# A minibinder on a strand of a probable 4-hydroxybenzoyl CoA thioesterase

A phenylalanine at the end of a β-strand marks this site on the target, a probable 4-hydroxybenzoyl CoA thioesterase from Pseudomonadota. The starting 63-residue minibinder pairs its first strand with that strand and lays a helix over the ring. All structures and outcomes here are computed, so each statement about binding is a prediction from a modeled interface, not a measurement.

Target sequence: MTQHPDSDTAREAARFVVERRVRFEDCDPAGIVFFPNYLRMLNSVVEDWLESLGYPWTELVSVRRMGTPTAQLDTRFLAPSVFGETLRWELSIEKLGNASLVLNHLASGKDKPRLSARQVIVATSLDNHKSIAWPDDVRGAIARFMENRDA

Starting binder: GQFIFRDEIGDELSPEFKAHMMRNFKAAEKEVEEEVAKDPNLSLKSIKLDPARDKVELIINIH

Backbone model:
């Protein structure tokens, strides 16, 4: 188990995985997830990911006075999601920039992709609304995640 | 700066589902316009629905 139990998997990308149940309120009248609710789920996954690194959103906003607004979001709908399904959301990091981060997302139900997305977020001061460099500790935590050190 | 959103509907999906998704995007367009109007730091540059190519693009200016 020691040296390379997951080496092939780690080569592709480290991933953060969470599940979200599709609730009745997520769906349109046809029982299919209404588009904006996928984006709401996606945003919640990013928040959970930051918390898993030691950075709950309340600390970033209230103490650090920083946010990570999305600058670009490219999505592709691959199949409908229906009431009662559990979606497996996977988050990986494509690129860590000085003030930006490129994330890839995949939502799957029962091994079938539902939605994929590429997201660019920008570290931003809540005091003057300008981009800022990632704080060193946050940047370090992101880099360690990308290296899959906890696997 | 700008916020750019792009969406593509997968080619393997049925024409009925693609039409359903385009109706969802159209319904969401009004909500986006209303939310942008509430924030003085935002303005809507464009919303483009391209049913022939199953694509959507939204660009919002951030002031």
């Amino acid at each position: 188990m020691t040296q390379h139990p997951d080496s092939d998997t780690a080569r592709e990308a480290a991933r953060f995985v969470v599940e979200r149940r599709v609730r009745f309120e997520d769906c349109d009248p046809a029982g299919i997830v209404f588009f904006p609710n996928y984006l709401r789920m996606l945003n919640s996954v990013v928040e959970d990911w930051l918390e898993s690194l030691g950075y709950p959103w309340t600390e970033l906003v209230s103490v650090r006075r920083m946010g990570t607004p999305t600058a670009q979001l490219d999505t592709r709908f691959l199949a409908p999601s229906v009431f009662g399904e559990t979606l497996r959301w996977e988050l990986s990091i494509e690129k860590l920039g000085n003030a930006s981060l490129v994330l890839n997302h995949l939502a799957s139900g029962k091994d079938k992709p539902r939605l994929s997305a590429r997201q660019v977020i920008v570290a931003t001061s809540l005091d003057n609304h300008k981009s800022i460099a990632w704080p060193d500790d946050v940047r370090g935590a992101i880099a360690r995640f990308m290296e899959n050190r906890d696997a | 700066g700008q916020f750019i959103f792009r969406d593509e509907i997968g080619d393997e999906l049925s024409p009925e589902f693609k039409a359903h998704m385009m109706r969802n995007f159209k319904a969401a367009e009004k909500e986006v316009e209303e939310e942008v109007a509430k924030d003085p730091n935002l303005s809507l540059k464009s919303i483009k629905l391209d049913p022939a190519r199953d694509k959507v693009e939204l660009i919002i200016n951030i002031h």

Each mutant is made from, and compared with, the reference, meaning the best design so far. All replacements are in the binder.

## Leu13 to Tyr

Leu13, in the loop between the first strand and the helix, rests on target Leu78. Tyrosine is expected to reduce affinity. The mutant cannot be placed reliably on the target, so no contacts explain the loss.

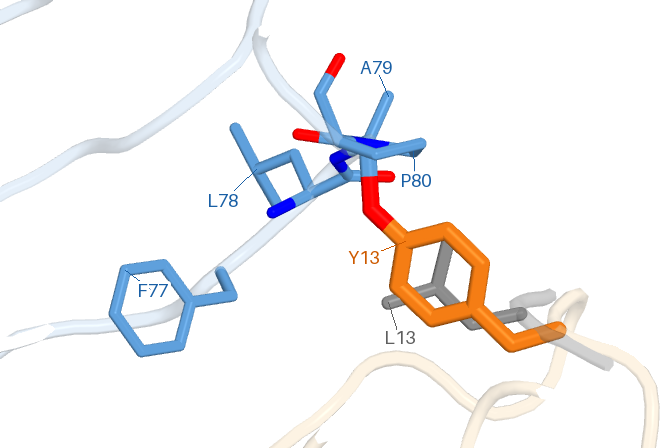
Leu13 to Tyr, with the old side chain gray, the new one orange and target Phe77, Leu78, Ala79 and Pro80 blue. Each close-up shows one of several predicted models, with close polar atoms joined by dashes; only those that persist from model to model count as bonds in the text.

## Ile4 to Leu, Asp11 to Tyr, Phe17 to Trp and Met21 to Tyr

Ile4 pairs with the target strand and touches its Gln72, while loop residue Asp11 grazes target Arg76. From the helix, Phe17 meets target Ile32 and Pro80, and Met21 meets target Phe77. Together the replacements lower predicted affinity. The pose is uncertain; three enlarged side chains may crowd the interface, but none can be singled out.

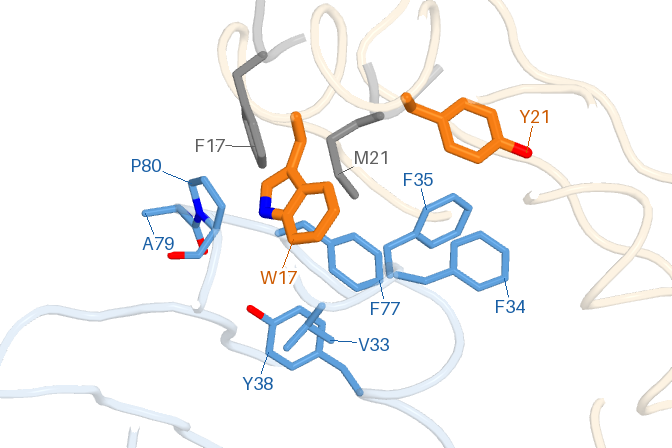
Phe17 to Trp and Met21 to Tyr near target Phe34, Phe35, Tyr38, Phe77 and Pro80.

## Ala28 to Val

Helix residue Ala28 lies against target Pro36. A reduction in affinity is expected with valine. Branching at the β-carbon suits helices poorly, though without a dependable pose the cause remains open.

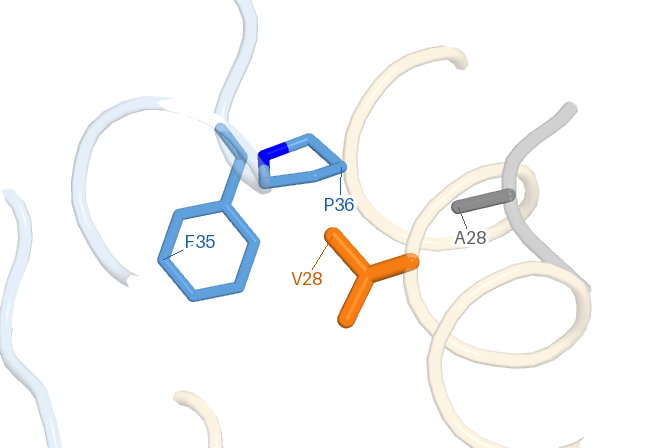
Ala28 to Val beside target Phe35 and Pro36.

## Asp7 to Ala

Asp7, on the first strand, hydrogen-bonds to target Thr75 and presses against both it and Phe77. Alanine is expected to enhance affinity greatly, and this mutant becomes the reference. Ala7 keeps only the Phe77 contact, and binder Phe5 also loses touch with Thr75. Burying a carboxylate beside an aromatic ring probably costs more than its hydrogen bond repays.

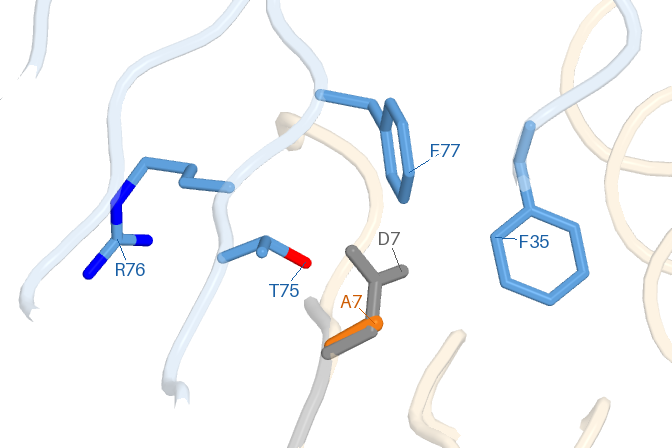
Asp7 to Ala with target Phe35, Thr75, Arg76 and Phe77.

## Phe5 to Pro, Arg6 to Ser, Asn24 to Asp and Phe25 to Trp

On the strand, Phe5 touches target Phe35, Leu39 and Leu73, and Arg6 forms a salt bridge with target Asp74. On the helix, Asn24 hydrogen-bonds to target Asp28, and Phe25 meets target Phe35 and Phe77. Predicted affinity falls sharply, and no convincing pose emerges. Proline could distort the strand and the new aspartate could repel Asp28, but neither effect is isolated.

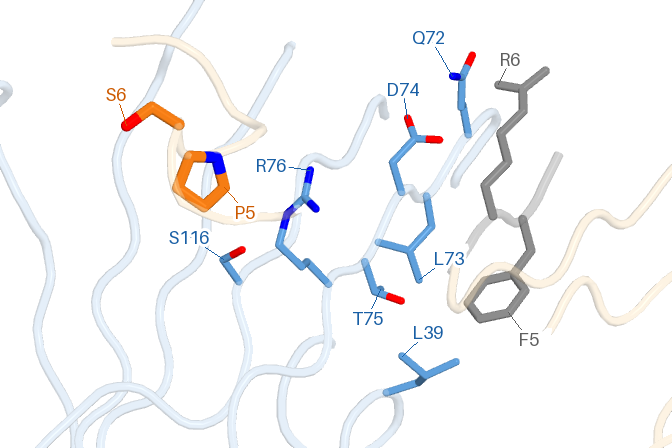
Arg6 to Ser and Phe5 to Pro, laid onto the reference's pose, near target Leu39 and Gln72 through Arg76.

## Phe25 to His

Phe25 forms an aromatic cluster with target Phe35 and Phe77. Histidine is expected to reduce affinity severely. It reaches both rings, so the likely trouble is its polar nitrogens in hydrophobic surroundings.

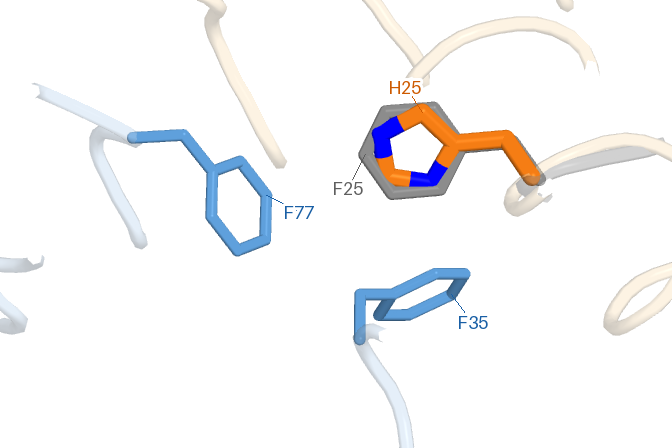
Phe25 to His against target Phe35 and Phe77.

## Phe25 to Leu

Here the same ring, against target Phe35 and Phe77, gives way to an aliphatic side chain. Expected affinity drops, though less than with histidine. Leucine keeps both partners and binder Asn24 gains a hydrogen bond to the Phe35 backbone, but binder Ala7 and Ala28 lose their contacts with Phe77 and Phe35, respectively. Shape seems to matter alongside hydrophobicity.

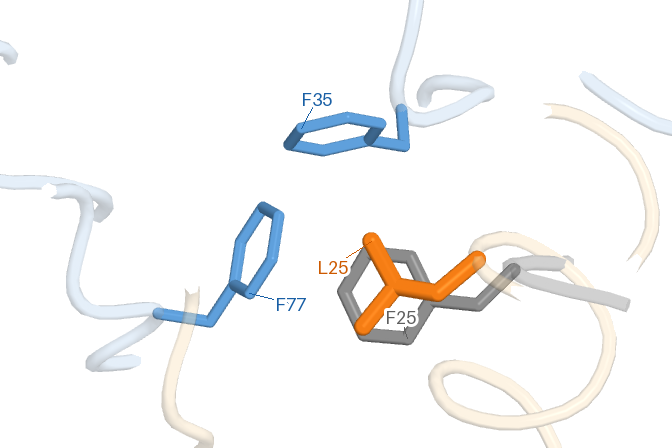
Phe25 to Leu against target Phe35 and Phe77.

## Ala7 to Arg

Ala7 sets its methyl group on target Phe77. Arginine brings a large predicted loss of affinity. No reliable pose is found, but a long, charged side chain plausibly fits badly where alanine outperforms aspartate.

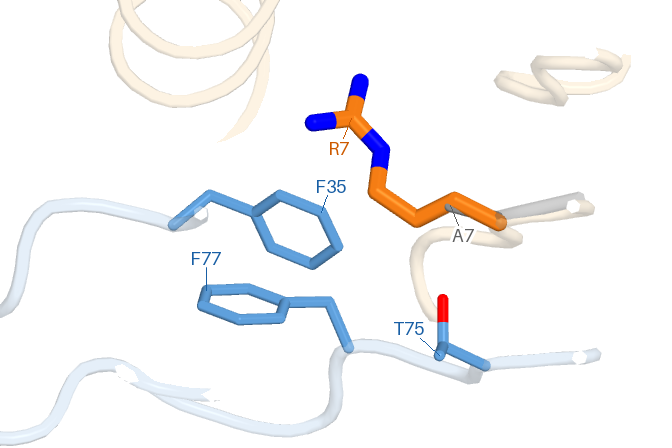
Ala7 to Arg near target Phe35, Thr75 and Phe77.

## Leu13 to Tyr, with Ala7 present

Leu13 still touches target Leu78, now in a binder carrying Ala7. In this setting tyrosine is expected to enhance affinity strongly, and it joins the reference. Tyr13 spreads across target Ile32 and Phe77 through Pro80, and hydrogen-bonds to the Ala79 backbone. Binder Glu12 gains a salt bridge with target Lys112, although Phe5 leaves target Phe35 and Arg6 loses one hydrogen bond to target Thr75.

The broader loop contact probably explains the gain. Only position 7 distinguishes this mutant from the first, so the value of tyrosine depends on its background.

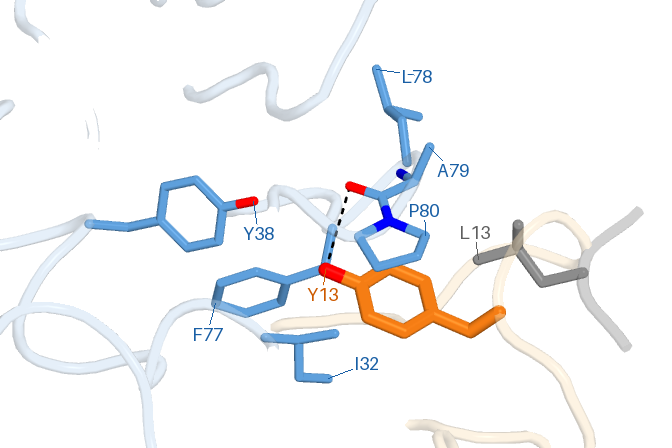
Leu13 to Tyr among target Ile32, Tyr38 and Phe77 through Pro80.

## Leu42 to Met

Leu42, on the second strand, has no lasting contact with the target. Methionine leaves predicted affinity about the same and is not kept. It makes no steady contact either, which presumably explains the indifference.

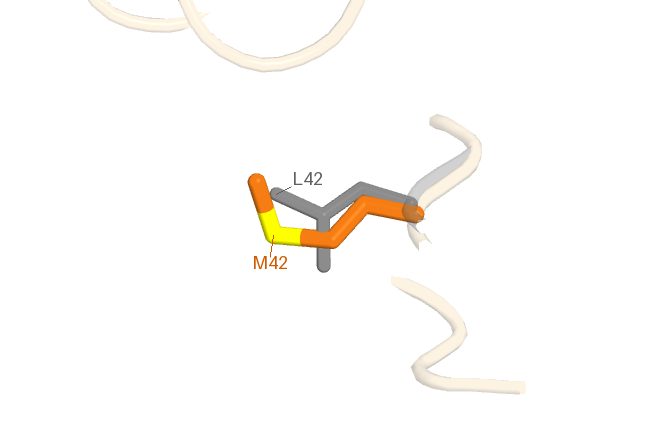
Leu42 to Met, with no target residue near enough to draw.

## Ala7 to Gly

This replacement removes the methyl group touching target Phe77. Little change in affinity is expected, and the reference retains alanine. Gly7 only brushes target Thr75 and Phe77, but binder Phe5 now reaches Phe77 and may compensate.

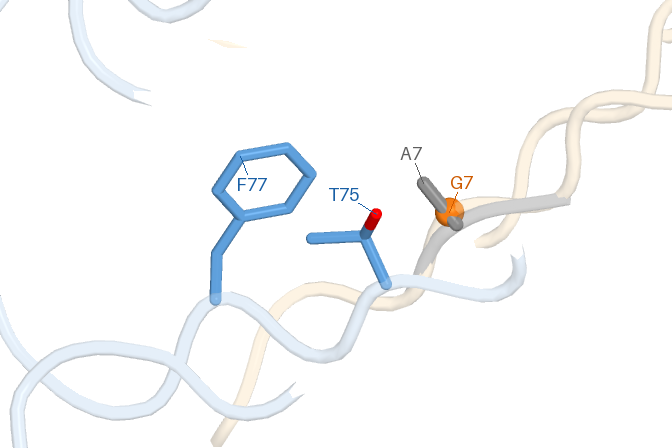
Ala7 to Gly beside target Thr75 and Phe77.

## Phe3 to Tyr, Ala7 to Tyr, Gly10 to Val and His20 to Asn

Phe3 and Ala7 touch target Thr70 and Phe77, respectively; loop residue Gly10 bonds to the Phe77 backbone, and helix residue His20 to target Asp28. The combination is expected to reduce affinity greatly. Both tyrosines and the valine add contacts, but Asn20 disengages and binder Asn24 also loses its bond to Asp28. Those lost bonds, or bulk at position 7, could be responsible.

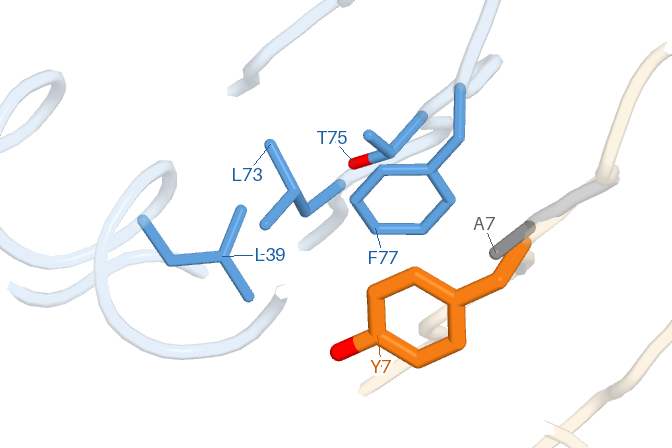
Ala7 to Tyr with target Leu39, Leu73, Thr75 and Phe77.

## Asn24 to Phe

Asn24 hydrogen-bonds to target Asp28 and lies against Phe34 and Phe35. With phenylalanine, modeled affinity declines. The ring adds target Pro36 to its neighbors, but both it and binder His20 are left without a bond to Asp28. Extra hydrophobic contact apparently cannot replace that polar pair.

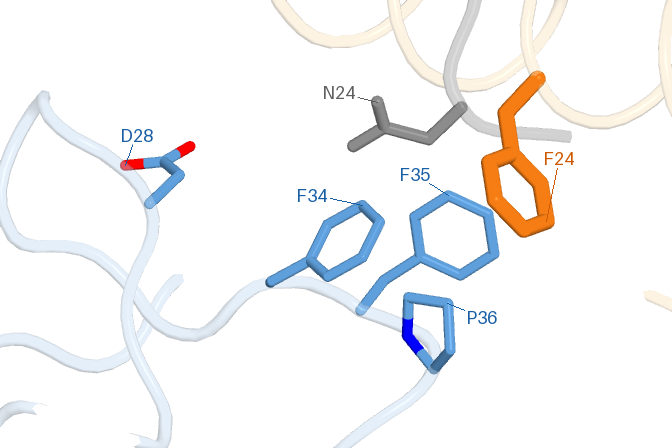
Asn24 to Phe near target Asp28, Phe34, Phe35 and Pro36.

## Ala28 to Leu

In the current reference, Ala28 only grazes target Phe35. Leucine is predicted to be roughly neutral for affinity and is not carried forward. It sits more fully on Phe35, suggesting room for a larger side chain but little reward for this contact.

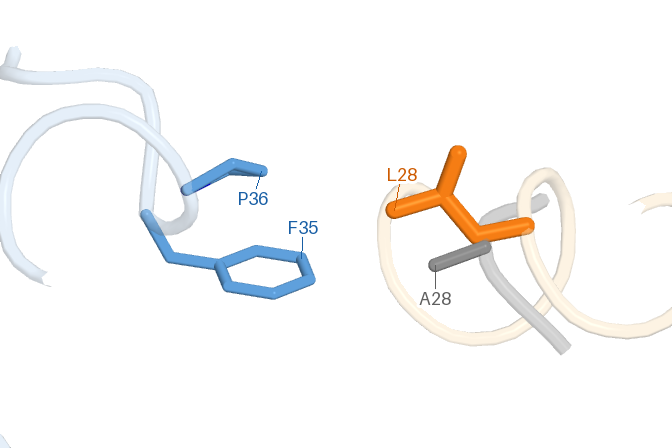
Ala28 to Leu beside target Phe35 and Pro36.

## Arg6 to Ser

Arg6 pairs its backbone with target Leu73 and Thr75 and its charge with Asp74. Expected affinity holds about level with serine, so the reference stands. Ser6 preserves the backbone bonds and hydrogen-bonds to Asp74, which suggests the salt bridge is dispensable.

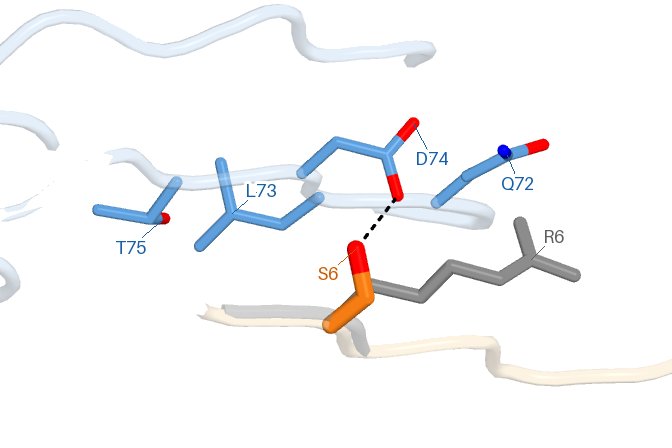
Arg6 to Ser along target Gln72, Leu73, Asp74 and Thr75.

## Phe25 to Trp

Phe25 still lies against target Phe35 and Phe77. Tryptophan is expected to reduce affinity. It retains both partners, while binder Tyr13 loses target Ile32. With histidine and leucine also falling short, the cluster seems best matched to a phenyl ring.

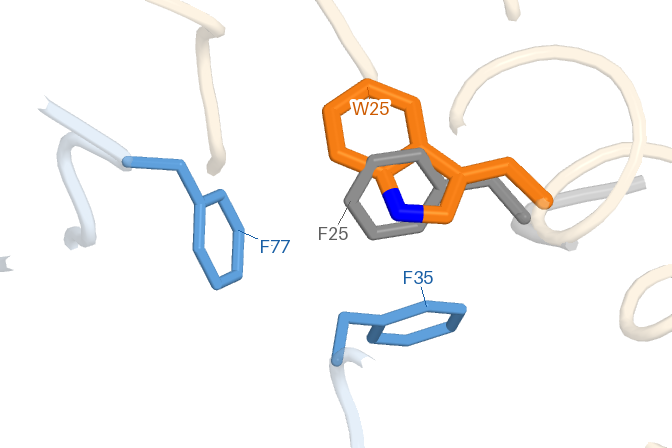
Phe25 to Trp against target Phe35 and Phe77.

## Ala7 to Gly, Ala28 to Val, Glu29 to Phe and Leu44 to Val

Ala7 touches target Phe77 and Ala28 skims target Phe35; Glu29 on the helix and Leu44 on the second strand make no steady target contact. The set is expected to enhance affinity, and all four enter the reference. Val28 engages target Phe34, Phe35 and Pro36, binder Phe5 gains Phe77 as Gly7 recedes, and Tyr13 loses target Ile32. Phe29 and Val44 stay off the interface.

Valine's packing is a plausible contributor, but it cannot take the credit: alone, in the starting design, it lowers predicted affinity.

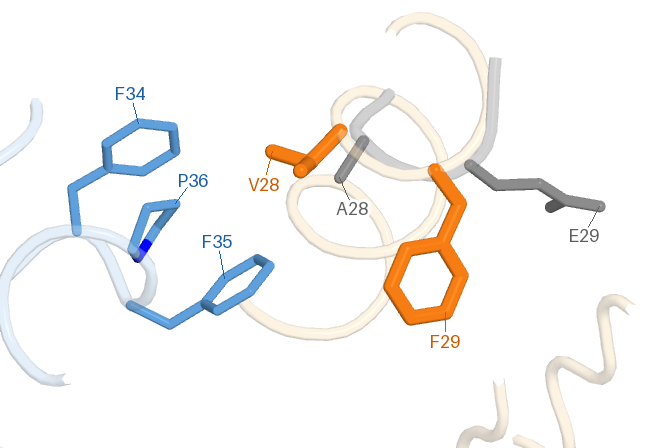
Ala28 to Val and Glu29 to Phe, with target Phe34, Phe35 and Pro36.

## Phe3 to Asn

Phe3, early in the first strand, leans on target Thr70. No appreciable change in affinity is predicted, and phenylalanine stays. Asn3 makes only glancing contact with target Thr70 and Ala71, while binder Tyr13 regains target Ile32. The ring at position 3 probably contributes little.

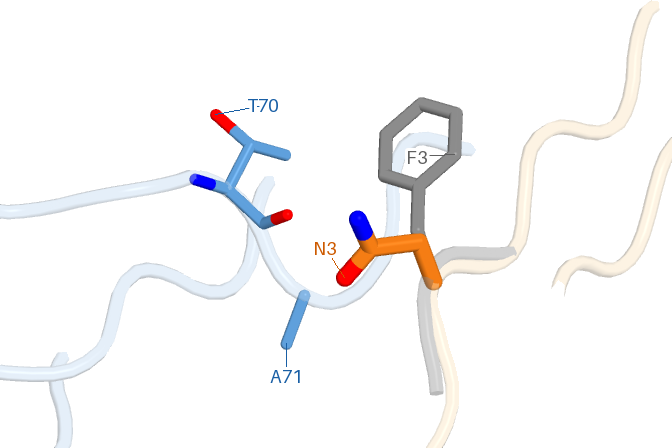
Phe3 to Asn beside target Thr70 and Ala71.

## What this target wants from a binder

The best design overall carries Asp7 to Gly (by way of alanine), Leu13 to Tyr, Ala28 to Val, Glu29 to Phe and Leu44 to Val. Its interface is modeled with confidence, and its expected affinity is far above that of the start.

Final binder: GQFIFRGEIGDEYSPEFKAHMMRNFKAVFKEVEEEVAKDPNLSVKSIKLDPARDKVELIINIH

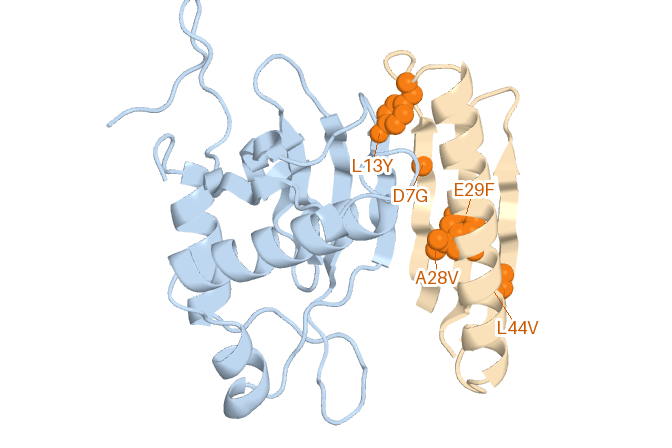
The final complex, with the target pale blue, the binder pale orange and side chains that differ from the start as orange spheres.

The predictions favor a binder whose backbone at positions 4, 6, 8 and 10 pairs with target Ala71, Leu73, Thr75 and Phe77. Around target Phe77 they favor hydrophobic cover, supplied here by Phe5, Met21 and Phe25, with phenylalanine the best residue tried at 25. Position 7 does best small and uncharged, as alanine or glycine, and in that setting Tyr13 covers the target loop from Leu78 to Pro80. Along the helix, Phe17 meets target Ile32 and Pro80, His20 and Asn24 provide hydrogen bonds to target Asp28, and Val28 fits in the final combination.

The side chains at 3, 6 and 42 tolerate the single replacements tried. The predictions argue against charge, and probably bulk, at 7, a polar or differently sized residue at 25, and trading the bonds to target Asp28 for more hydrophobic contact.